# A minibinder against a Bosea zinc uptake regulator

The target is a Fur family transcriptional regulator, the zinc uptake regulator of Bosea sp. CRIB-10. The site spans several of its helices and the neighbouring strands and loops.

Target sequence: MAQMTRSTDLDGLIALGTARARSRRQSLTPLRTQVLAVLAAQSRPLGAYDIQRALSASKHMSPISIYRSLEFLMEIGLVHRLATQSAYVLLKRPPAENETLLCLVCRSCGEVDEVSSPAVGQTLGSTLAAASFTPASRLMEVEGDCSDCRRRMSLSHPG

Starting binder, 63 residues: QEIEFEEVDPELEYGFRRSPETGRPVLVLRERDEDGNEEDVEIEQSPRSRFPDLRAFFRRLRR

Structure prediction before any mutation:
């Protein structure tokens, strides 16, 4: 059963992003907002080129401006870059201080889901503290098969 | 179909229409440049999108 993003989760994400933008004396410019819109309309990660193509159909823009927008959106916690795919995803909620957010990527359809794990977060936090390492992010990526794709595969070759 | 636009900031508005081919929501982002020209970007919402209420999303960005 797919869960919709809760209003309180969205409020938290936007509030955190807005506060971080303000602390940097920045704002969600039209381009940054348009990049968010492209990502929000999808459930799968998009590369910078895919984002540029979606926006360039209606306006001219440089690849550098897309990368700078994505970089800013990551700094304020709205966007995450998947390390193994060179692709970007809009987060549904901010990770709590002692939680690890698990980004579940379906290898069949490319769609993404997010779950949190306080237990993983606590273990990671203890390990990093012992190493005197301060993490910048508590997000982990897991590739697998979503239930829809597994169901589709068990029905195999309809028609 | 008439689109009711809402403002994100003075230079950017958003609205929605339906795709006649798929029936899905299409987000329309209207930007006004410094010369007063308007440009629209249309983004069809994926059927598997985990942000089903994009209007609620953009309303929160207005602050």
């Amino acid at each position: 059963m797919a869960q919709m993003t809760r209003s309180t989760d969205l409020d938290g994400l936007i509030a955190l992003g807005t506060a971080r933008a303000r602390s940097r004396r920045q704002s969600l410019t039209p381009l940054r907002t348009q990049v968010l819109a492209v990502l929000a309309a999808q459930s799968r990660p998009l590369g910078a080129y895919d984002i540029q193509r979606a926006l360039s159909a209606s306006k001219h823009m440089s690849p550098i401006s897309i990368y700078r927008s994505l970089e800013f959106l990551m700094e304020i916690g709205l966007v995450h870059r998947l390390a193994t795919q060179s692709a970007y995803v809009l987060l549904k909620r901010p990770p709590a201080e002692n939680e690890t957010l698990l980004c579940l990527v379906c290898r069949s359809c490319g769609e993404v889901d997010e779950v949190s794990s306080p237990a993983v977060g606590q273990t990671l936090g203890s390990t990093l503290a012992a190493a005197s390492f301060t993490p910048a992010s508590r997000l982990m990526e897991v590739e697998g098969d979503c239930s829809d794709c597994r169901r589709r595969m068990s029905l195999s070759h309809p028609g | 179909q008439e689109i009711e636009f809402e403002e994100v900031d003075p230079e950017l508005e958003y609205g929605f229409r339906r795709s006649p081919e798929t029936g899905r929501p299409v987000l329309v982002l209207r930007e006004r440049d410094e010369d007063g020209n308007e440009e629209d970007v249309e983004i069809e919402q994926s059927p598997r999108s985990r942000f089903p209420d994009l209007r609620a999303f953009f309303r929160r960005l207005r602050r």

All structures and binding effects here are computed, not measured, and may be mistaken. Each variant is compared with the template, the best design up to that point.

## The binder's helix and first strand

Leu27Ile/Arg60Gln/Leu61Glu/Arg63Val changes four binder residues. Leu27 and Arg63 graze target Ala37 and Arg22, respectively, and Leu61 rests on target Ile14. Arg60 lies against target Leu10 and Ile14, hydrogen-bonds to Ser7 and forms a salt bridge with Asp11. The bottom line is far poorer predicted binding, with no reliable pose. A charge beside greasy Ile14 may be costly, but no replacement can be singled out.

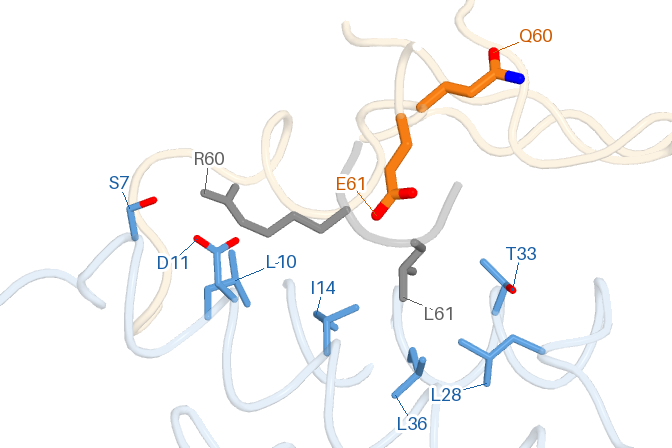
Arg60Gln/Leu61Glu overlaid on the template's pose near target Leu10, Asp11 and Ile14, with old side chains gray, new ones orange and target residues blue. Throughout, dashed lines are the polar contacts of just the one model drawn; the discussion ignores those that don't recur across predictions.

Leu54Thr alters a helix residue that covers target Ala40 and Ala41. It renders the binder much less potent in the prediction, and no convincing complex forms. Threonine is shorter, more polar and less suited to a helix, so it probably cannot cover the two alanines.

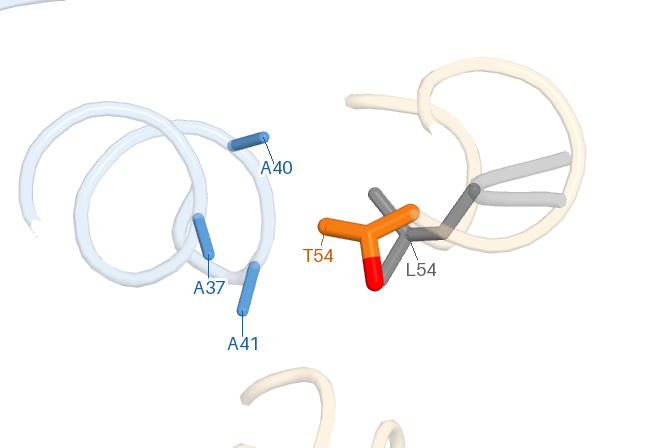
Leu54Thr overlaid on the template's pose, with target Ala37, Ala40 and Ala41.

Asp9Asn removes a charge from the first strand, where the binder brushes target Leu28. The mutant should bind more avidly, and becomes the template. Asn9 touches Leu28 just as lightly, so the contacts do not explain the gain.

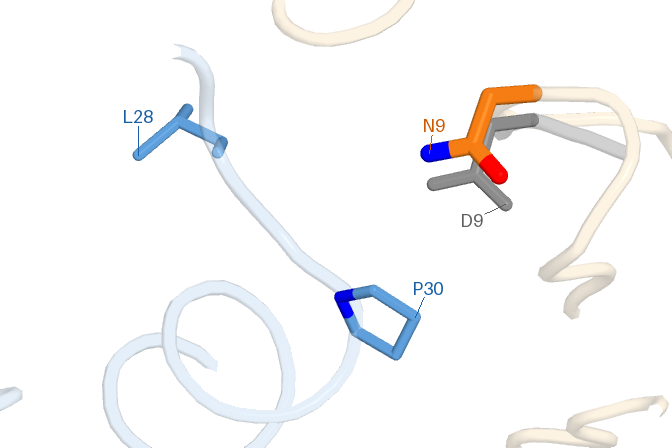
Asp9Asn with target Leu28 and Pro30.

## The fourth strand and the following loop

Glu42Asp shortens a fourth-strand residue that skims target Ala54 and Ser58. With it, predicted affinity falls sharply. Asp42 has no stable contact, and binder Ser46, Ser49 and Arg50 lose interactions with target Ala41 and Gln42. Aspartate is a poor strand former and may shift the loop that follows.

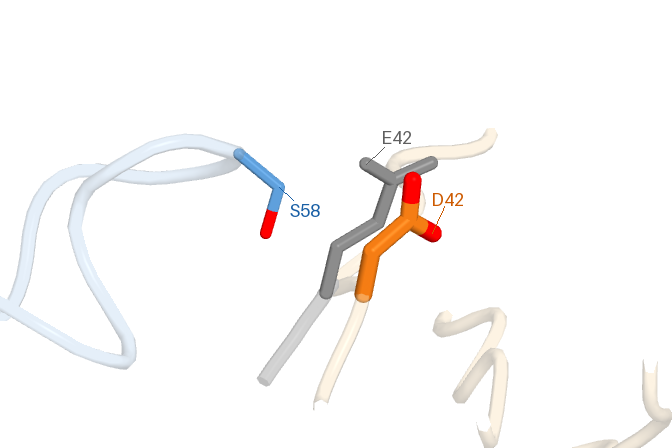
Glu42Asp with target Ser58.

Ser46Asp lies in that loop, where the serine makes a backbone hydrogen bond with target Ala41 and leans on Gln42. The upshot is improved predicted binding, and the replacement is carried forward. Asp46 keeps both contacts and adds a hydrogen bond to target Ser43, which may steady the loop.

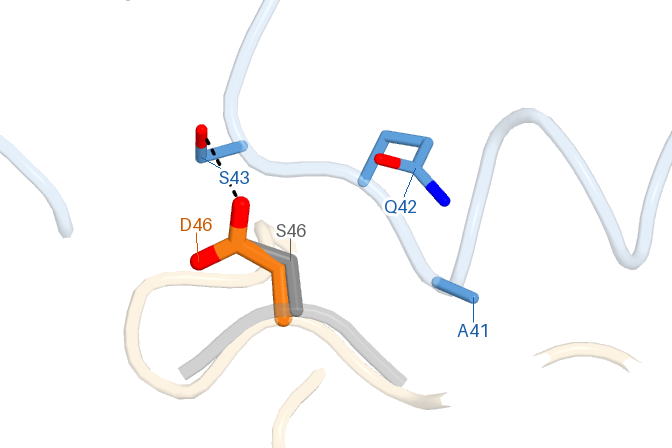
Ser46Asp with target Ala41, Gln42 and Ser43.

## Around target Pro30

Glu31His replaces a third-strand residue that touches target Pro30, hydrogen-bonds to Gln34 and pairs with Lys59. It makes the binder less potent in the model. His31 keeps only the Pro30 contact, and although binder Ser49 gains one with target Gln42, the lost polar bonds probably matter more.

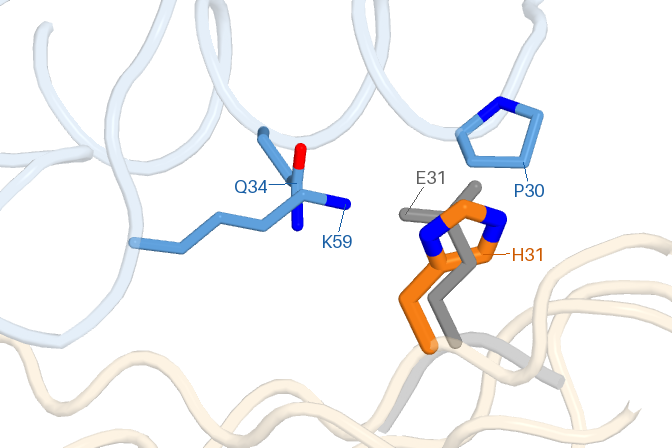
Glu31His with target Pro30, Gln34 and Lys59.

Glu11Ile changes a loop residue that also sits against target Pro30. This mutant is expected to bind less avidly than the template. Ile11 still meets the proline, but binder Glu31 loses its hydrogen bond to target Gln34, suggesting an indirect cost.

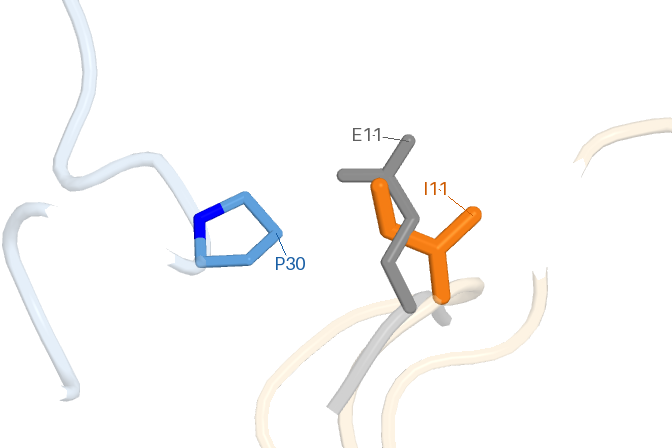
Glu11Ile with target Pro30.

## The loop before the helix and its neighbours

Arg50Tyr replaces a well-connected loop residue. Arg50 lies against target Val89 and like-charged Lys92, hydrogen-bonds to the backbones of Gln42, Leu90 and Val112, and forms a salt bridge with Glu114. With tyrosine here, computed affinity drops steeply. Tyr50 retains only the Lys92 contact. Binder Ser49 picks up target Gln42, while binder Asp40 loses its bond to target Ser58. A neutral ring presumably cannot replace arginine's charge and several hydrogen-bond donors.

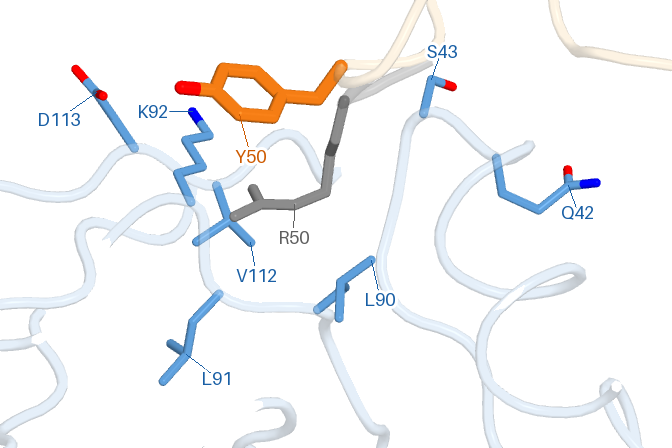
Arg50Tyr with target Gln42, Leu90, Lys92 and Val112.

Glu31Asn/Glu39Phe/Ser49Asn/Phe58Pro spans sheet, loop and helix. Binder Glu31 engages target Pro30, Gln34 and Lys59, and Glu39 grazes that lysine. Ser49 rests on target Ala41, and Phe58 covers Thr33 and Ala37. The net result is much poorer predicted binding, without a credible pose. Proline removes an aromatic contact and could break the helix, though its share of the loss is untested.

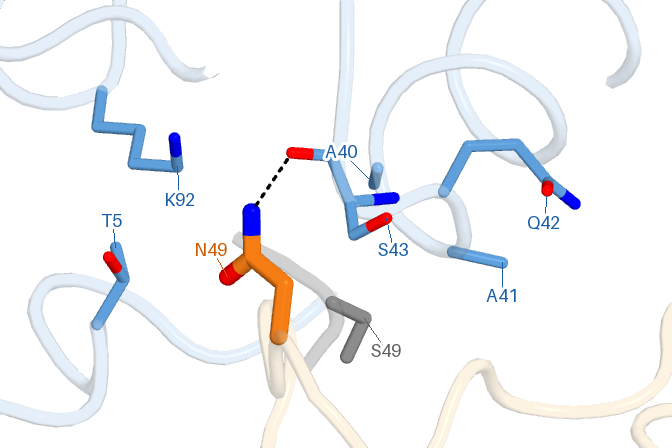
Ser49Asn with target Ala40, Ala41, Gln42 and Ser43.

Leu27Glu/Gln45Arg/Asp46Ser/Pro52Thr alters one strand position and three in the loop. Binder Leu27 and Gln45 lightly touch target Ala37 and Ala41, respectively, Asp46 engages Ala41 through Ser43, and Pro52 has no lasting contact. The set leaves the binder far less potent by prediction, with no dependable placement. It undoes the earlier gain at position 46, but a charge in the sheet or a floppier loop could also contribute.

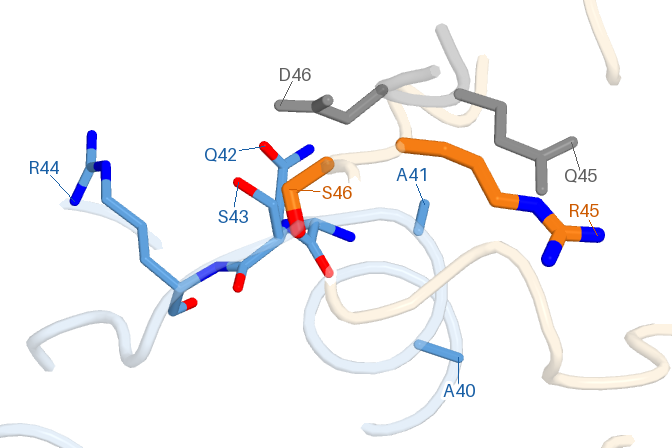
Gln45Arg/Asp46Ser overlaid on the template's pose, with target Ala41, Gln42 and Ser43.

Leu12Ile/Glu31His/Glu39Gln/Phe51Ile again combines sheet and loop. Binder Leu12 lies on target Pro30 and Thr33, Glu31 engages Pro30, Gln34 and Lys59, and Glu39 skims Lys59. Phe51 sits among target Leu10, Ala40, Leu90 and Lys92. The mutant should bind more avidly, and all four replacements enter the template.

Ile12 and Gln39 keep the old contacts, while His31 keeps only Pro30. Ile51 gives up Lys92, but it and Arg50 gain backbone hydrogen bonds with target Ala40. Binder Asn9 now bonds to the backbone of target Leu28, and binder Leu29 reaches target Thr33, though the bonds to target Ser43 and Ser58 disappear. The smaller Ile51 may let the loop settle closer. Credit cannot be assigned, however, and Glu31His alone was unfavorable.

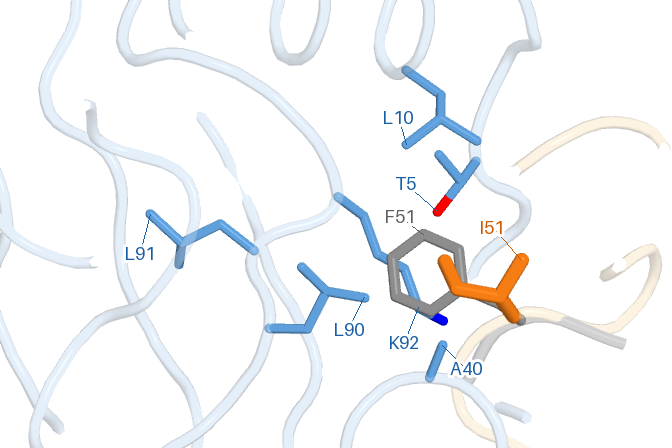
Phe51Ile with target Leu10, Ala40, Leu90 and Lys92.

## The binder's C-terminus and sheet face

Arg63Gln changes the terminal residue, whose backbone hydrogen-bonds to target Arg22. With glutamine in place, predicted affinity holds about level, and the template is kept. Gln63 only brushes target Ser27 and Leu28, so the terminal bond appears dispensable.

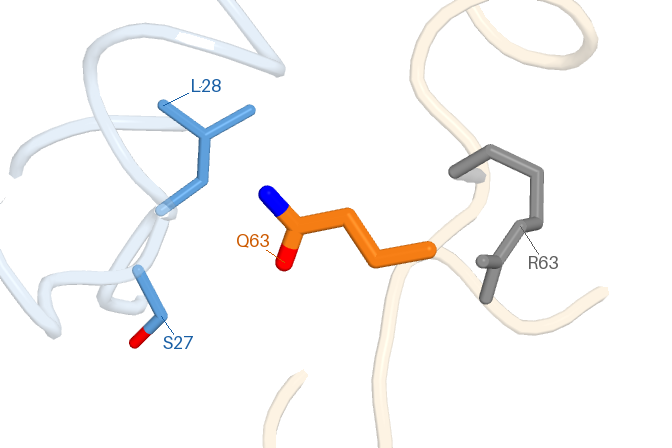
Arg63Gln with target Ser27 and Leu28.

Ile12Pro alters the second strand where it meets target Pro30 and Thr33. The bottom line is far weaker modelled binding. Pro12 keeps both contacts and binder Asp46 gains one with target Ser43, but binder Asn9, Glu11 and Arg50 lose interactions with target Leu28, Pro30 and Lys92, respectively. Lacking a backbone NH, proline probably distorts the strand.

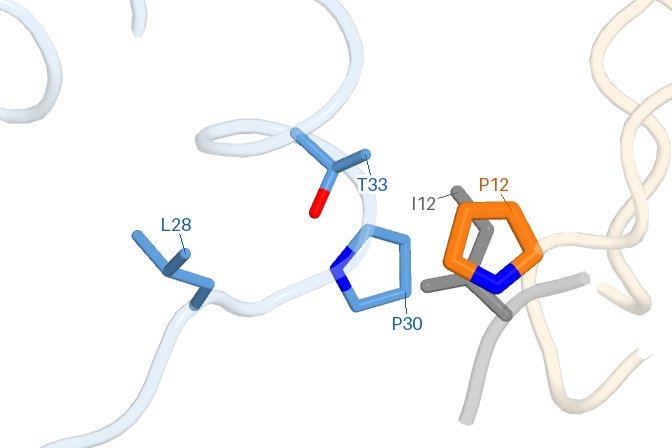
Ile12Pro with target Leu28, Pro30 and Thr33.

Arg60Lys changes a helix residue that lies against target Leu10, Asp11 and Ile14 and forms a salt bridge with the aspartate. It leaves the binder about equally potent in the prediction and is not adopted. Lys60 loses Leu10 but keeps the rest, as suits a similar side chain.

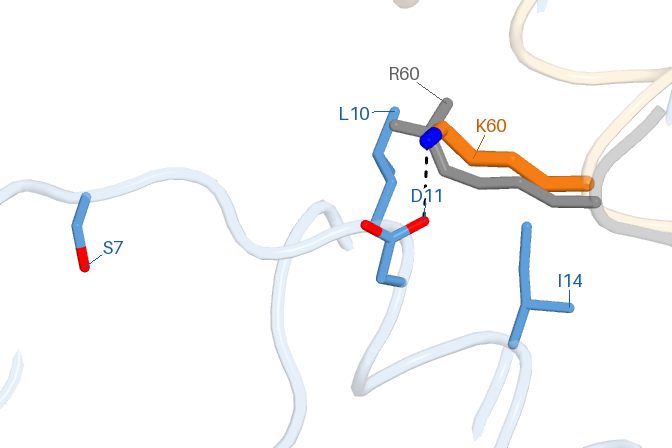
Arg60Lys with target Leu10, Asp11 and Ile14.

Arg60Ser removes both charge and length from the same residue. This mutant should bind much as the template does, so arginine stays. Ser60 touches only target Ile14, suggesting that the salt bridge adds little.

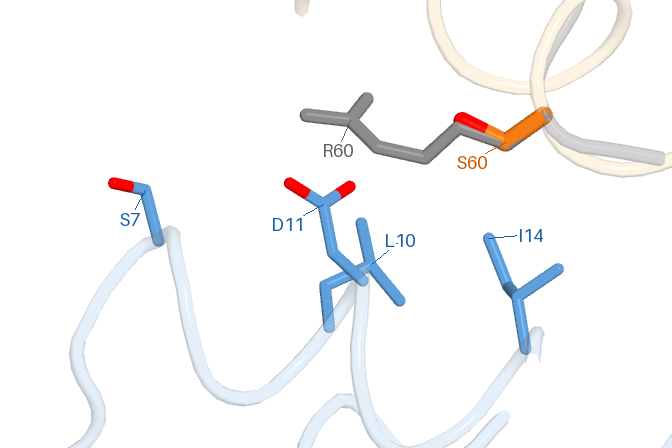
Arg60Ser with target Leu10, Asp11 and Ile14.

Ile43Pro replaces a fourth-strand residue resting on target Ala37 and Val38. With proline there, expected affinity falls a long way and no trustworthy pose remains. It likely disrupts both the strand and its hydrophobic contact.

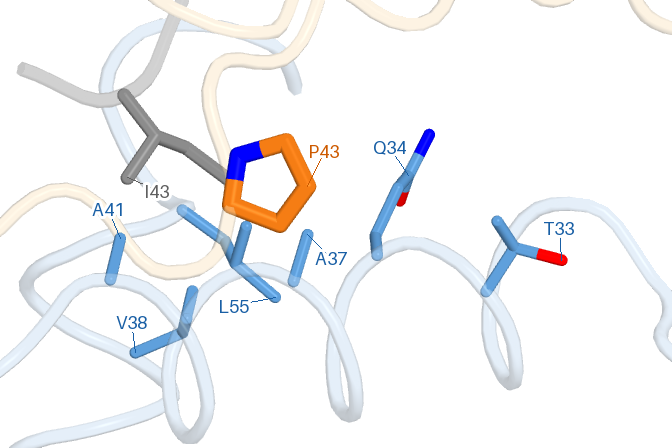
Ile43Pro overlaid on the template's pose, with target Ala37 and Val38.

## What the target wants

The best design carries Asp9Asn/Leu12Ile/Glu31His/Glu39Gln/Ser46Asp/Phe51Ile and is predicted to bind far better than the start.

Final sequence: QEIEFEEVNPEIEYGFRRSPETGRPVLVLRHRDEDGNEQDVEIEQDPRSRIPDLRAFFRRLRR

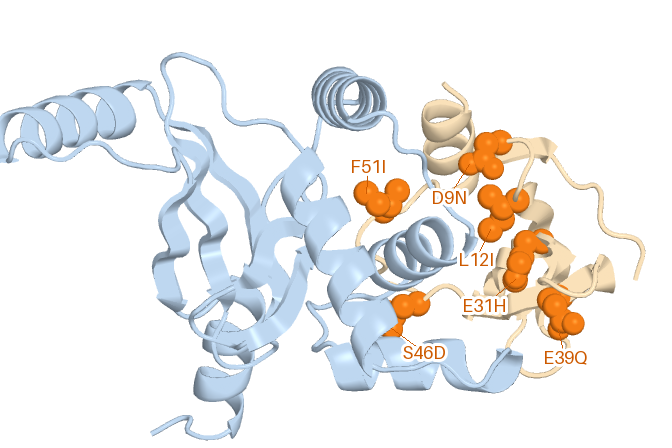
The final complex, with the target pale blue, the binder pale orange and side chains that differ from the start as orange spheres.

The predictions favor hydrophobic cover along the target surface from Pro30 to Ala41, supplied by binder Ile12, Leu29, Ile43, Leu54 and Phe58. Binder Ile51 and Phe57 extend it to target Leu10 and Leu90.

They also favor a loop that hydrogen-bonds to the backbone of target Ala40 through Gln42, with aspartate at binder position 46. Binder Arg50 reaches target Glu114 and nearby backbone, while Arg48, never varied, pairs with target Glu111 and Asp148. Asparagine is preferred to aspartate at binder position 9, and positions 60 and 63 look tolerant.

In the models, the things to avoid are proline in the binder's strands, threonine at 54, tyrosine at 50, aspartate at 42, isoleucine at 11 and histidine at 31 on its own.